Mutating a nanobody against Collinsella integration host factor

The target was integration host factor from Collinsella: MVTIMTGDERRRALDRALEIRRQRSDIRQHLKTGALGIDGFLELADRNYQAAADMRVEYLIRSMPGYAKKRTQQLMKSLHISAGRRVRGLGHVQREGLIKALGGGCRE

The starting binder was a nanobody, numbered sequentially rather than by an antibody scheme: QVQLQESGGGLVQAGGSLRLSCAASGNAALIKSMGWYRQAPGKEREFVAGIRSRRTSYADSVKGRFTISRDNAKNTVYLQMNSLKPEDTAVYYCAAKLFLGSGTYWGQGTQVTVSS

Here is the predicted structure of the unmutated complex.
């Protein structure tokens, strides 16, 4: 497939992609250090911050302290979350399960 | 990055009221909490009121007189100041903390002067 774009259109698309990648890396670091908890992350996603809302659930869980590949897969299986699921696609029950499992802090 | 712009300051007689506004622009979705601080001449900047989600907090000196509120659709925070006293005279600063990063973003400040 051939897509013909102007030089300006291609540059803007690249800049946006790099920005989103940078934003996701920043989110991951905040999750790993505990500076951002699961409740704060879900609040970002609810506000349609694209880097959070479009994040794969597997990537989110693996960004949390103590969650390596195996523990992440076990949590997703127990909550019936498919491997490719993105945060915006979580159901209510799955969301509540993630909050319970990953909650380092409580929000009311 | 976010930018904060205060408005609504001015001169008012003791016992009067003012409403301050703080509009956030830029990457406003990142704002975790917003609040108001004030600084009188020769004094340190002090906390006045803060809001995060649906929780509010106030300095003891303003409880019952000041009310903070937030309009998420406009990314704007308000400070309703009633029963104003001369000791409330200060530059009032809007502040925001983000979900990502550290430190506090500040507005330019707006002068509130309460005459007796």
């Amino acid at each position: 497939m051939v897509t013909i774009m102007t030089g300006d259109e291609r540059r803007r698309a690249l800049d946006r992609a790099l920005e989103i990648r940078r934003q996701r890396s920043d989110i991951r670091q905040h999750l790993k250090t505990g500076a951002l908890g699961i409740d704060g992350f879900l609040e970002l996603a609810d506000r349609n911050y694209q880097a959070a809302a479009d994040m794969r659930v597997e990537y989110l869980i693996r960004s949390m302290p103590g969650y390596a590949k195996k523990r992440t897969q076990q949590l997703m299986k127990s909550l019936h979350i498919s491997a490719g699921r993105r945060v915006r696609g979580l159901g209510h029950v799955q969301r509540e399960g993630l909050i319970k499992a990953l909650g380092g802090g409580c929000r009311e | 990055q976010v930018q904060l712009q205060e408005s609504g300051g001015g001169l008012v007689q003791a016992g009067g009221s003012l409403r301050l506004s703080c509009a956030a622009s830029g990457n406003a979705a990142l704002i975790k909490s917003m609040g108001w601080y004030r600084q009188a001449p020769g004094k340190e900047r002090e906390f006045v009121a803060g809001i995060r989600s649906r929780r509010t907090s106030y300095a003891d000196s303003v409880k019952g007189r000041f009310t903070i509120s937030r309009d998420n659709a406009k990314n704007t925070v308000y400070l309703q100041m009633n029963s104003l006293k001369p000791e409330d005279t200060a530059v009032y600063y809007c502040a925001a903390k983000l979900f990502l990063g550290s430190g506090t973003y500040w507005g330019q400040g707006t002068q509130v002067t309460v005459s007796s």

Every structure and binding effect described here was predicted by computation, not measured.

The first mutant combined R52F in the binder's CDR2 loop with F99I in CDR3. R52 had only grazed target E43 and R107, while F99 lay against target L36, G40, E43, L44 and R47. The pair was predicted to diminish binding, and no reliable complex emerged. Isoleucine may cover that broad patch less well than a flat ring.

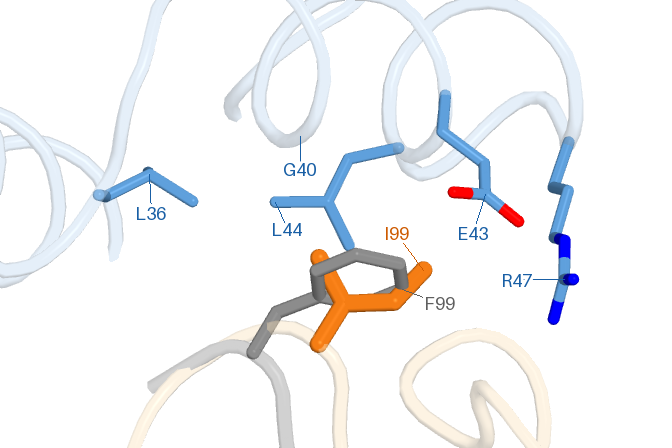
F99I is shown with target L36, G40, E43, L44 and R47, with the old side chain gray, the new one orange and target residues blue. Only one of the repeated predictions is pictured each time, with dashes for its possible hydrogen bonds; only those that persist from model to model count as bonds in the text.

Next came S53T and R55Q in CDR2, with G101K in CDR3. S53 had brushed target E43, R55 had no lasting contact, and G101 made a backbone hydrogen bond to target H30. Predicted binding was essentially unchanged. T53 hydrogen-bonded to E43, but Q55 and K101 held no steady contact, so a gain may have offset a loss. The starting design remained the current lead.

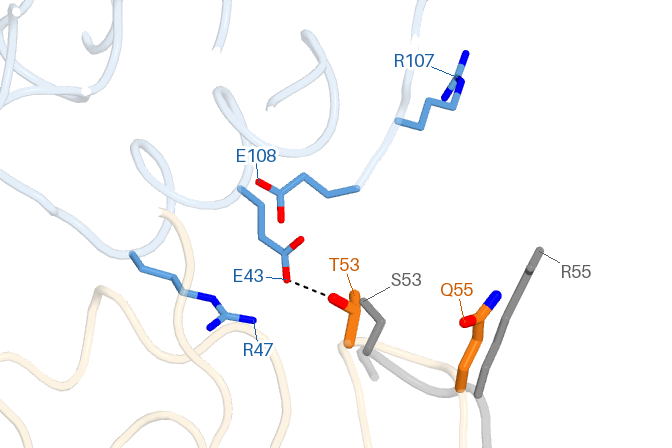
S53T and R55Q are shown with target E43, R47, R107 and E108.

L30F enlarged a CDR1 leucine that rested on target Y49, and R52G removed the side chain near target E43. This mutant was predicted to bind far worse, with no dependable pose. The ring may have crowded the site, or glycine may have loosened CDR2.

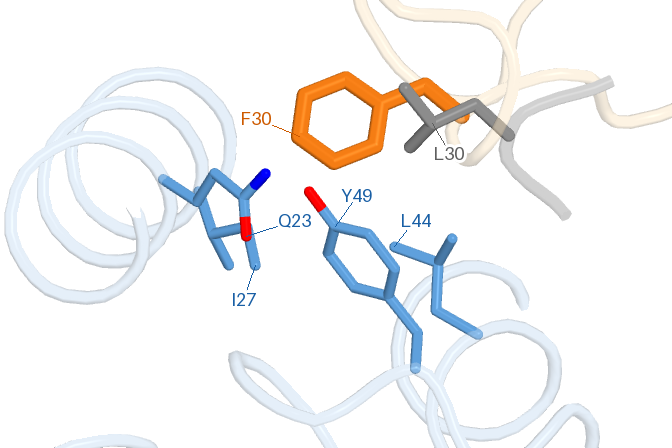
L30F is shown with target Q23, I27, L44 and Y49.

L30F was then joined by R55Y, at a position without steady contact, and L100R, replacing a CDR3 leucine nestled against target I27, H30 and Y49. Together they were predicted to diminish binding sharply. The placement was uncertain, but a charge on that largely nonpolar patch would plausibly be costly.

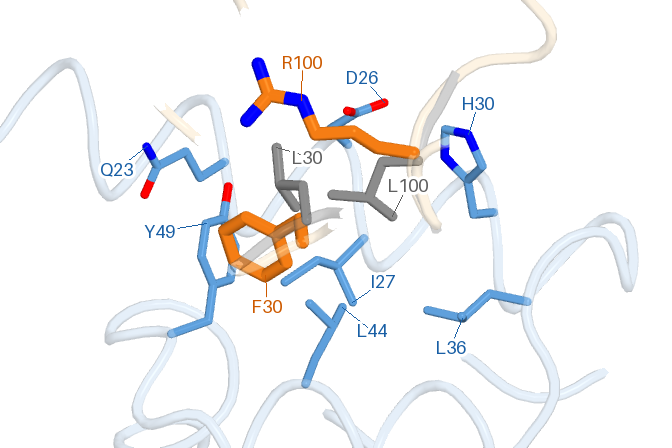
L100R and L30F are overlaid on the earlier pose, near target I27, H30 and Y49.

Another mutant carried A28V, R52H and L100V. A28 in CDR1 had skimmed target R47, R52 lightly touched target E43, and L100 sat against target I27, H30 and Y49. Much worse binding was predicted, without a trustworthy structure. Valine is nonpolar but may lack leucine's reach.

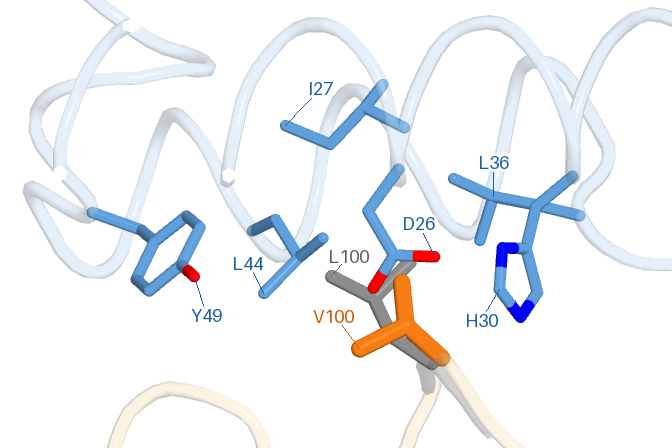
L100V is overlaid on the earlier pose, near target I27, H30 and Y49.

S53R and F99E put charges in place of the serine near target E43 and the ring against target L36 and L44. They were predicted to diminish binding greatly, and the binder found no convincing position. Glutamate probably suits neither those leucines nor the like charge of E43.

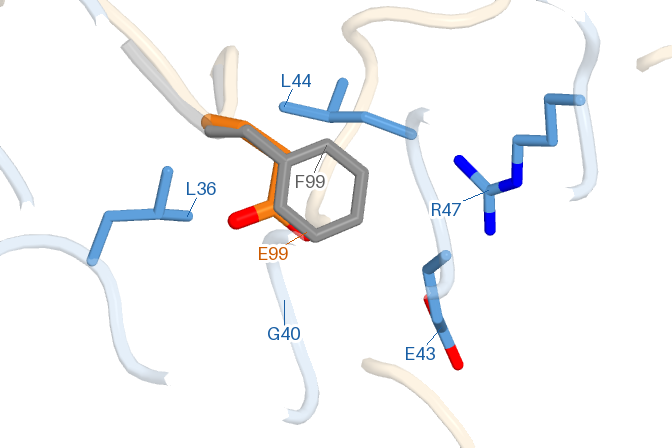
F99E is shown with target L36, G40, E43, L44 and R47.

R55S changed a residue with no stable contact, while F99L altered the ring covering target G40 and its neighbors. The mutant was predicted to bind far worse and gave no reliable pose. As with isoleucine, this suggested that nonpolar character alone was not enough at binder position 99.

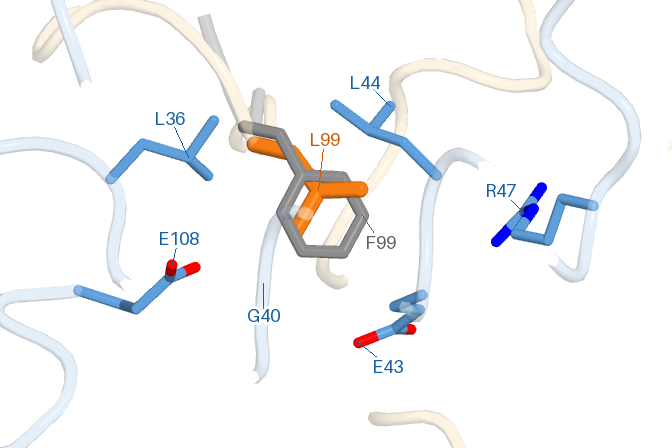
F99L is shown with target L36, G40, E43, L44 and R47.

L30Y, L100R and G101I changed both leucines touching target Y49 and the glycine bonded to target H30. Binding was predicted to be much worse, and the complex was poorly defined. Extra bulk or the new charge could have been responsible.

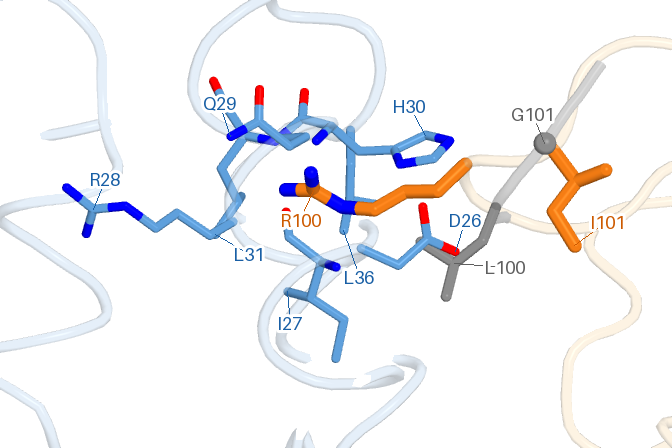
L100R and G101I are overlaid on the earlier pose, near target I27, H30 and L36.

L30F, R52D and L100Q altered those same leucines and the arginine near target E43. This set was predicted to diminish binding severely, leaving no credible pose. Aspartate might repel E43, and polar glutamine is a doubtful partner for target I27.

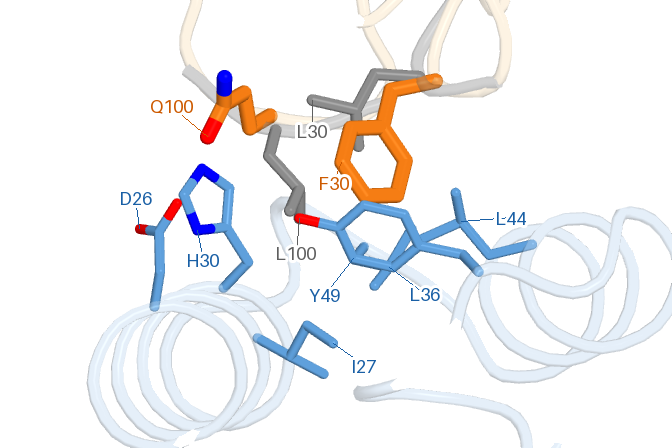
L100Q and L30F are overlaid on the earlier pose, near target I27, H30, L44 and Y49.

A29I and I31V both lay in CDR1. A29 had only grazed target L44, R47 and Y49, while I31 made a backbone hydrogen bond to R47. The pair was predicted to boost binding greatly and became the current lead. I29 packed against R47 and Y49 and added a backbone hydrogen bond to R47, while V31 kept the existing one. Isoleucine probably filled space that alanine left empty, although neither mutation was tested alone.

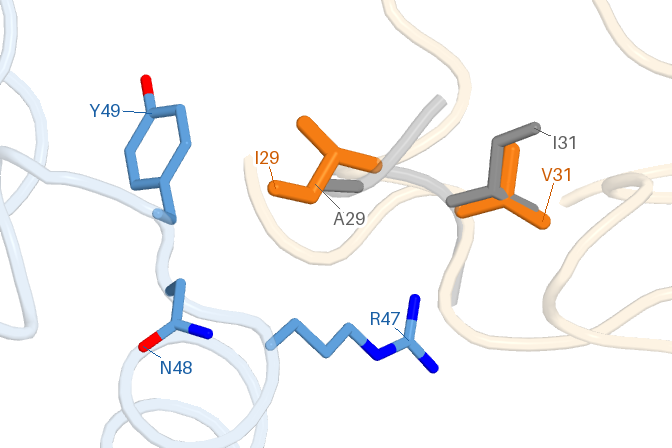
A29I and I31V are shown with target R47, N48 and Y49.

R54G removed a CDR2 side chain with no steady contact, and F99Y added a hydroxyl to the ring on target L36, G40, E43, L44 and R47. This mutant was predicted to bind better, so both mutations were carried forward. Y99 preserved the packing and gained hydrogen bonds to E43 and R47, whereas G54 still had no partner. Tyrosine seems suited to a nonpolar patch with charged edges, though G54 may have helped indirectly.

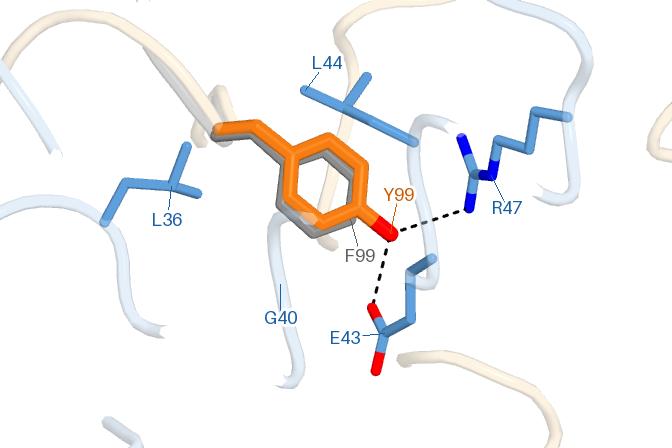
F99Y is shown with target L36, G40, E43, L44 and R47.

R52S, S53N and L100A followed. In the current lead, R52 formed a salt bridge with target E43, S53 hydrogen-bonded to it, and L100 leaned on target I27 and H30. The mutations were predicted to diminish binding heavily, and no clear pose resulted. Removing both a pairing charge and nonpolar bulk was a likely cause.

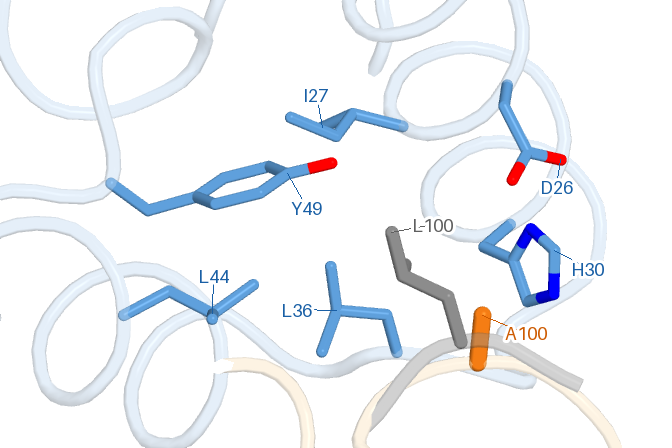
L100A is overlaid on the earlier pose, near target I27, H30 and Y49.

K32R and M34Y in CDR1 were combined with S57Y in CDR2. K32 had brushed target R47, and the other two had no persistent contact. Predicted to boost binding, this mutant became the current lead. R32 formed a salt bridge with target E43, while neither new tyrosine engaged the target steadily. Binder R52 lost its own bridge to E43, and Y99 lost its hold on R47. R32 may be the better-placed partner for E43, but the contacts do not fully explain the net gain.

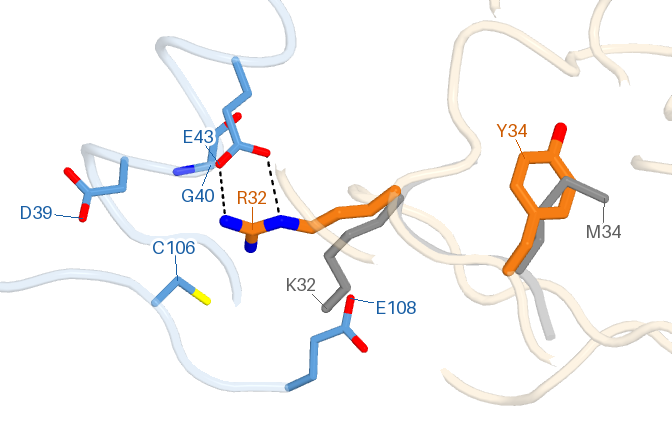
K32R and M34Y are shown with target D39, G40 and E43.

The next mutant carried I29Y, R52L and Y99L. I29 had engaged target R47 and Y49, R52 now lacked a steady contact, and Y99 covered target L36, G40, E43 and L44. It was predicted to bind far worse, with no reliable placement. Leucine offers neither tyrosine's ring nor its hydrogen bond to E43, which may have mattered.

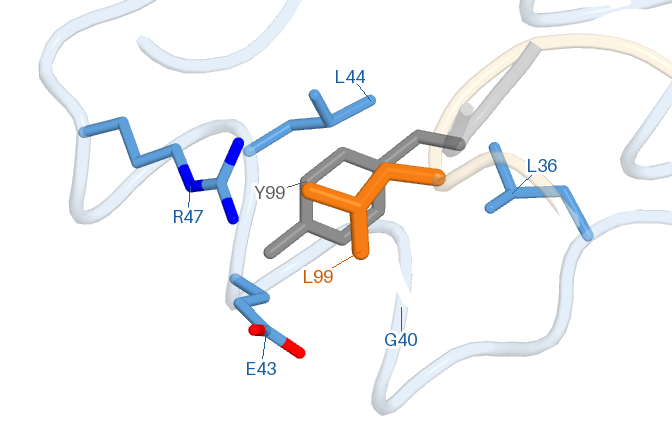
Y99L is shown with target L36, G40, E43, L44 and R47.

I29F replaced the isoleucine against target R47 and Y49, and S53D replaced the serine bonded to target E43. Binding was predicted to be much worse, and the pose was unresolved. The ring may have been too large, or aspartate may have repelled E43.

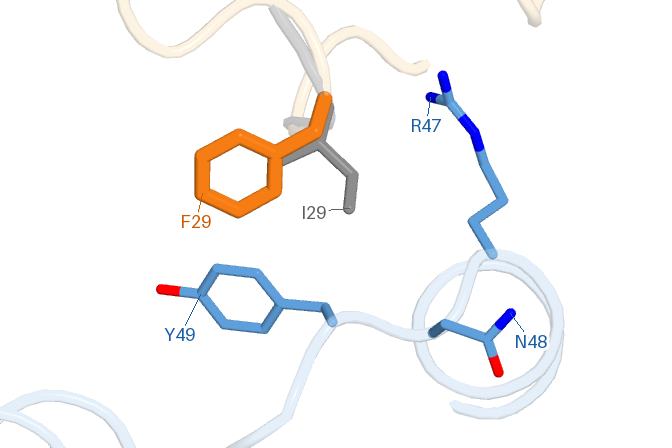
I29F is overlaid on the earlier pose, near target R47, N48 and Y49.

L30W enlarged the leucine now touching target L44 and Y49, while Y99H shrank the ring bonded to target E43. These were predicted to diminish binding strongly, and no dependable complex formed. Tryptophan may not fit, and the smaller, more polar histidine may cover the target's leucines poorly.

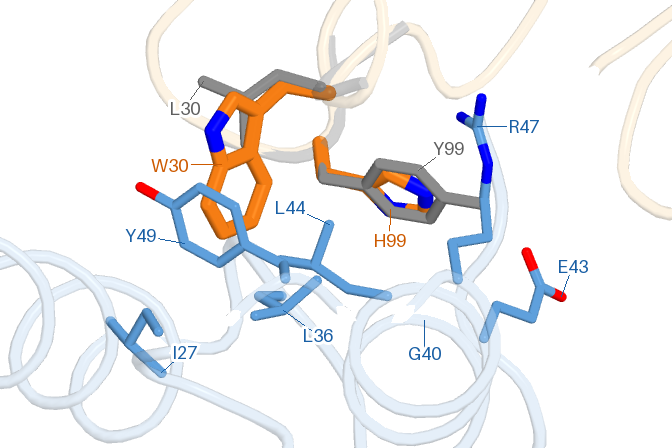
Y99H and L30W are overlaid on the earlier pose, near target L36, E43, L44 and Y49.

I29Y, R32K and L100V changed the residues contacting target R47 and Y49, target E43, and target I27 and H30, respectively. The mutant was predicted to bind far worse, and its pose shifted. Y29 moved to target Q23 and I27 and hydrogen-bonded to D26, while V100 met target H30, A35 and L36. K32 only grazed E43, which binder R52 bridged again. Binder L30 lost target L44 and Y49, and binder Y99 lost L36. The new contacts apparently did not make up for the old fit.

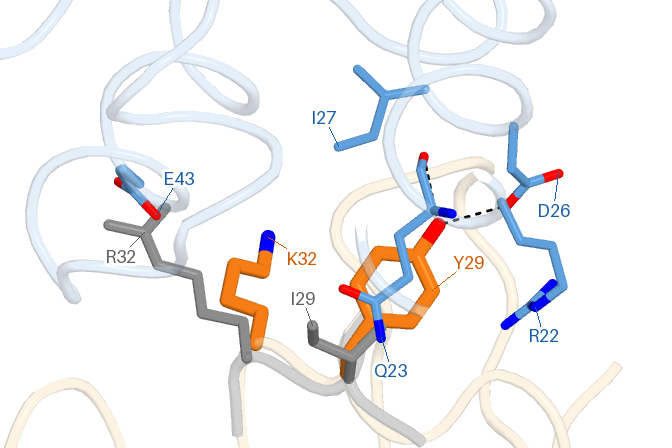
I29Y and R32K are shown with target Q23, D26, I27 and E43, the old binder overlaid on the new pose.

R32K and Y99F reverted two residues bonded to target E43, one by a salt bridge and one by a hydrogen bond. Far worse binding was predicted, in a different pose. K32 made a backbone hydrogen bond to target H30, and F99 lay against target H30, L36 and L44. Both residues had been tolerated in earlier leads, so the bonds to E43 may have become more important as other positions changed.

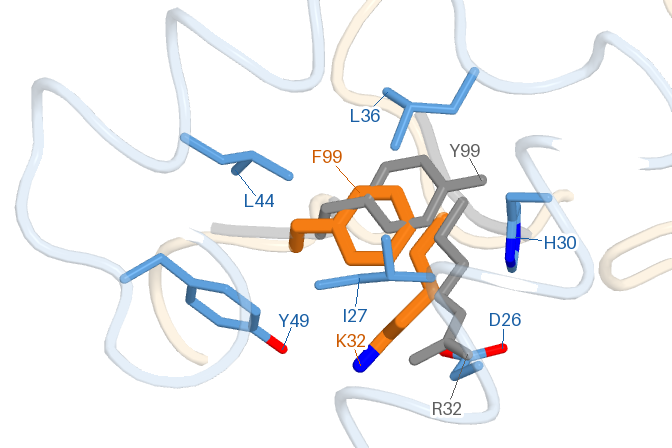
Y99F and R32K are shown with target H30, L36 and L44, the old binder overlaid on the new pose.

The best design overall carried A29I, I31V, K32R, M34Y, R54G, S57Y and F99Y. It was predicted to bind far better than the start, with a confidently modelled interface: QVQLQESGGGLVQAGGSLRLSCAASGNAILVRSYGWYRQAPGKEREFVAGIRSGRTYYADSVKGRFTISRDNAKNTVYLQMNSLKPEDTAVYYCAAKLYLGSGTYWGQGTQVTVSS

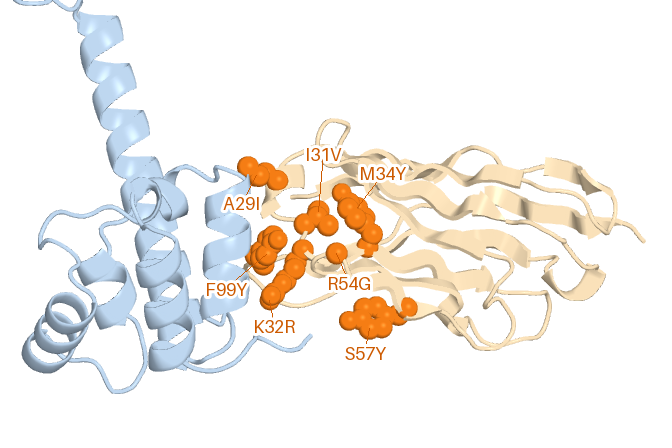
The final complex is shown with the target pale blue, the binder pale orange and the mutated side chains as orange spheres.

For this target, the predictions favor an interface carried mainly by CDR1 and CDR3. They favor isoleucine at binder position 29 against target R47 and Y49, with backbone hydrogen bonds from positions 29 and 31 to R47. Leucine is preferred at binder position 30, against target L44 and Y49, and at 100, against target I27 and H30, beside the backbone bond from binder G101 to H30. Binder position 99 favors tyrosine, whose ring covers target L36, G40 and L44. Its hydroxyl, binder R32 and binder S53 together engage target E43.

The predictions argue against aromatic rings at binder positions 29 and 30, smaller or polar replacements at 100, aliphatic residues or histidine at 99, and acidic side chains near target E43. Every mutant changed several residues at once, so these preferences remain inferences from recurring patterns.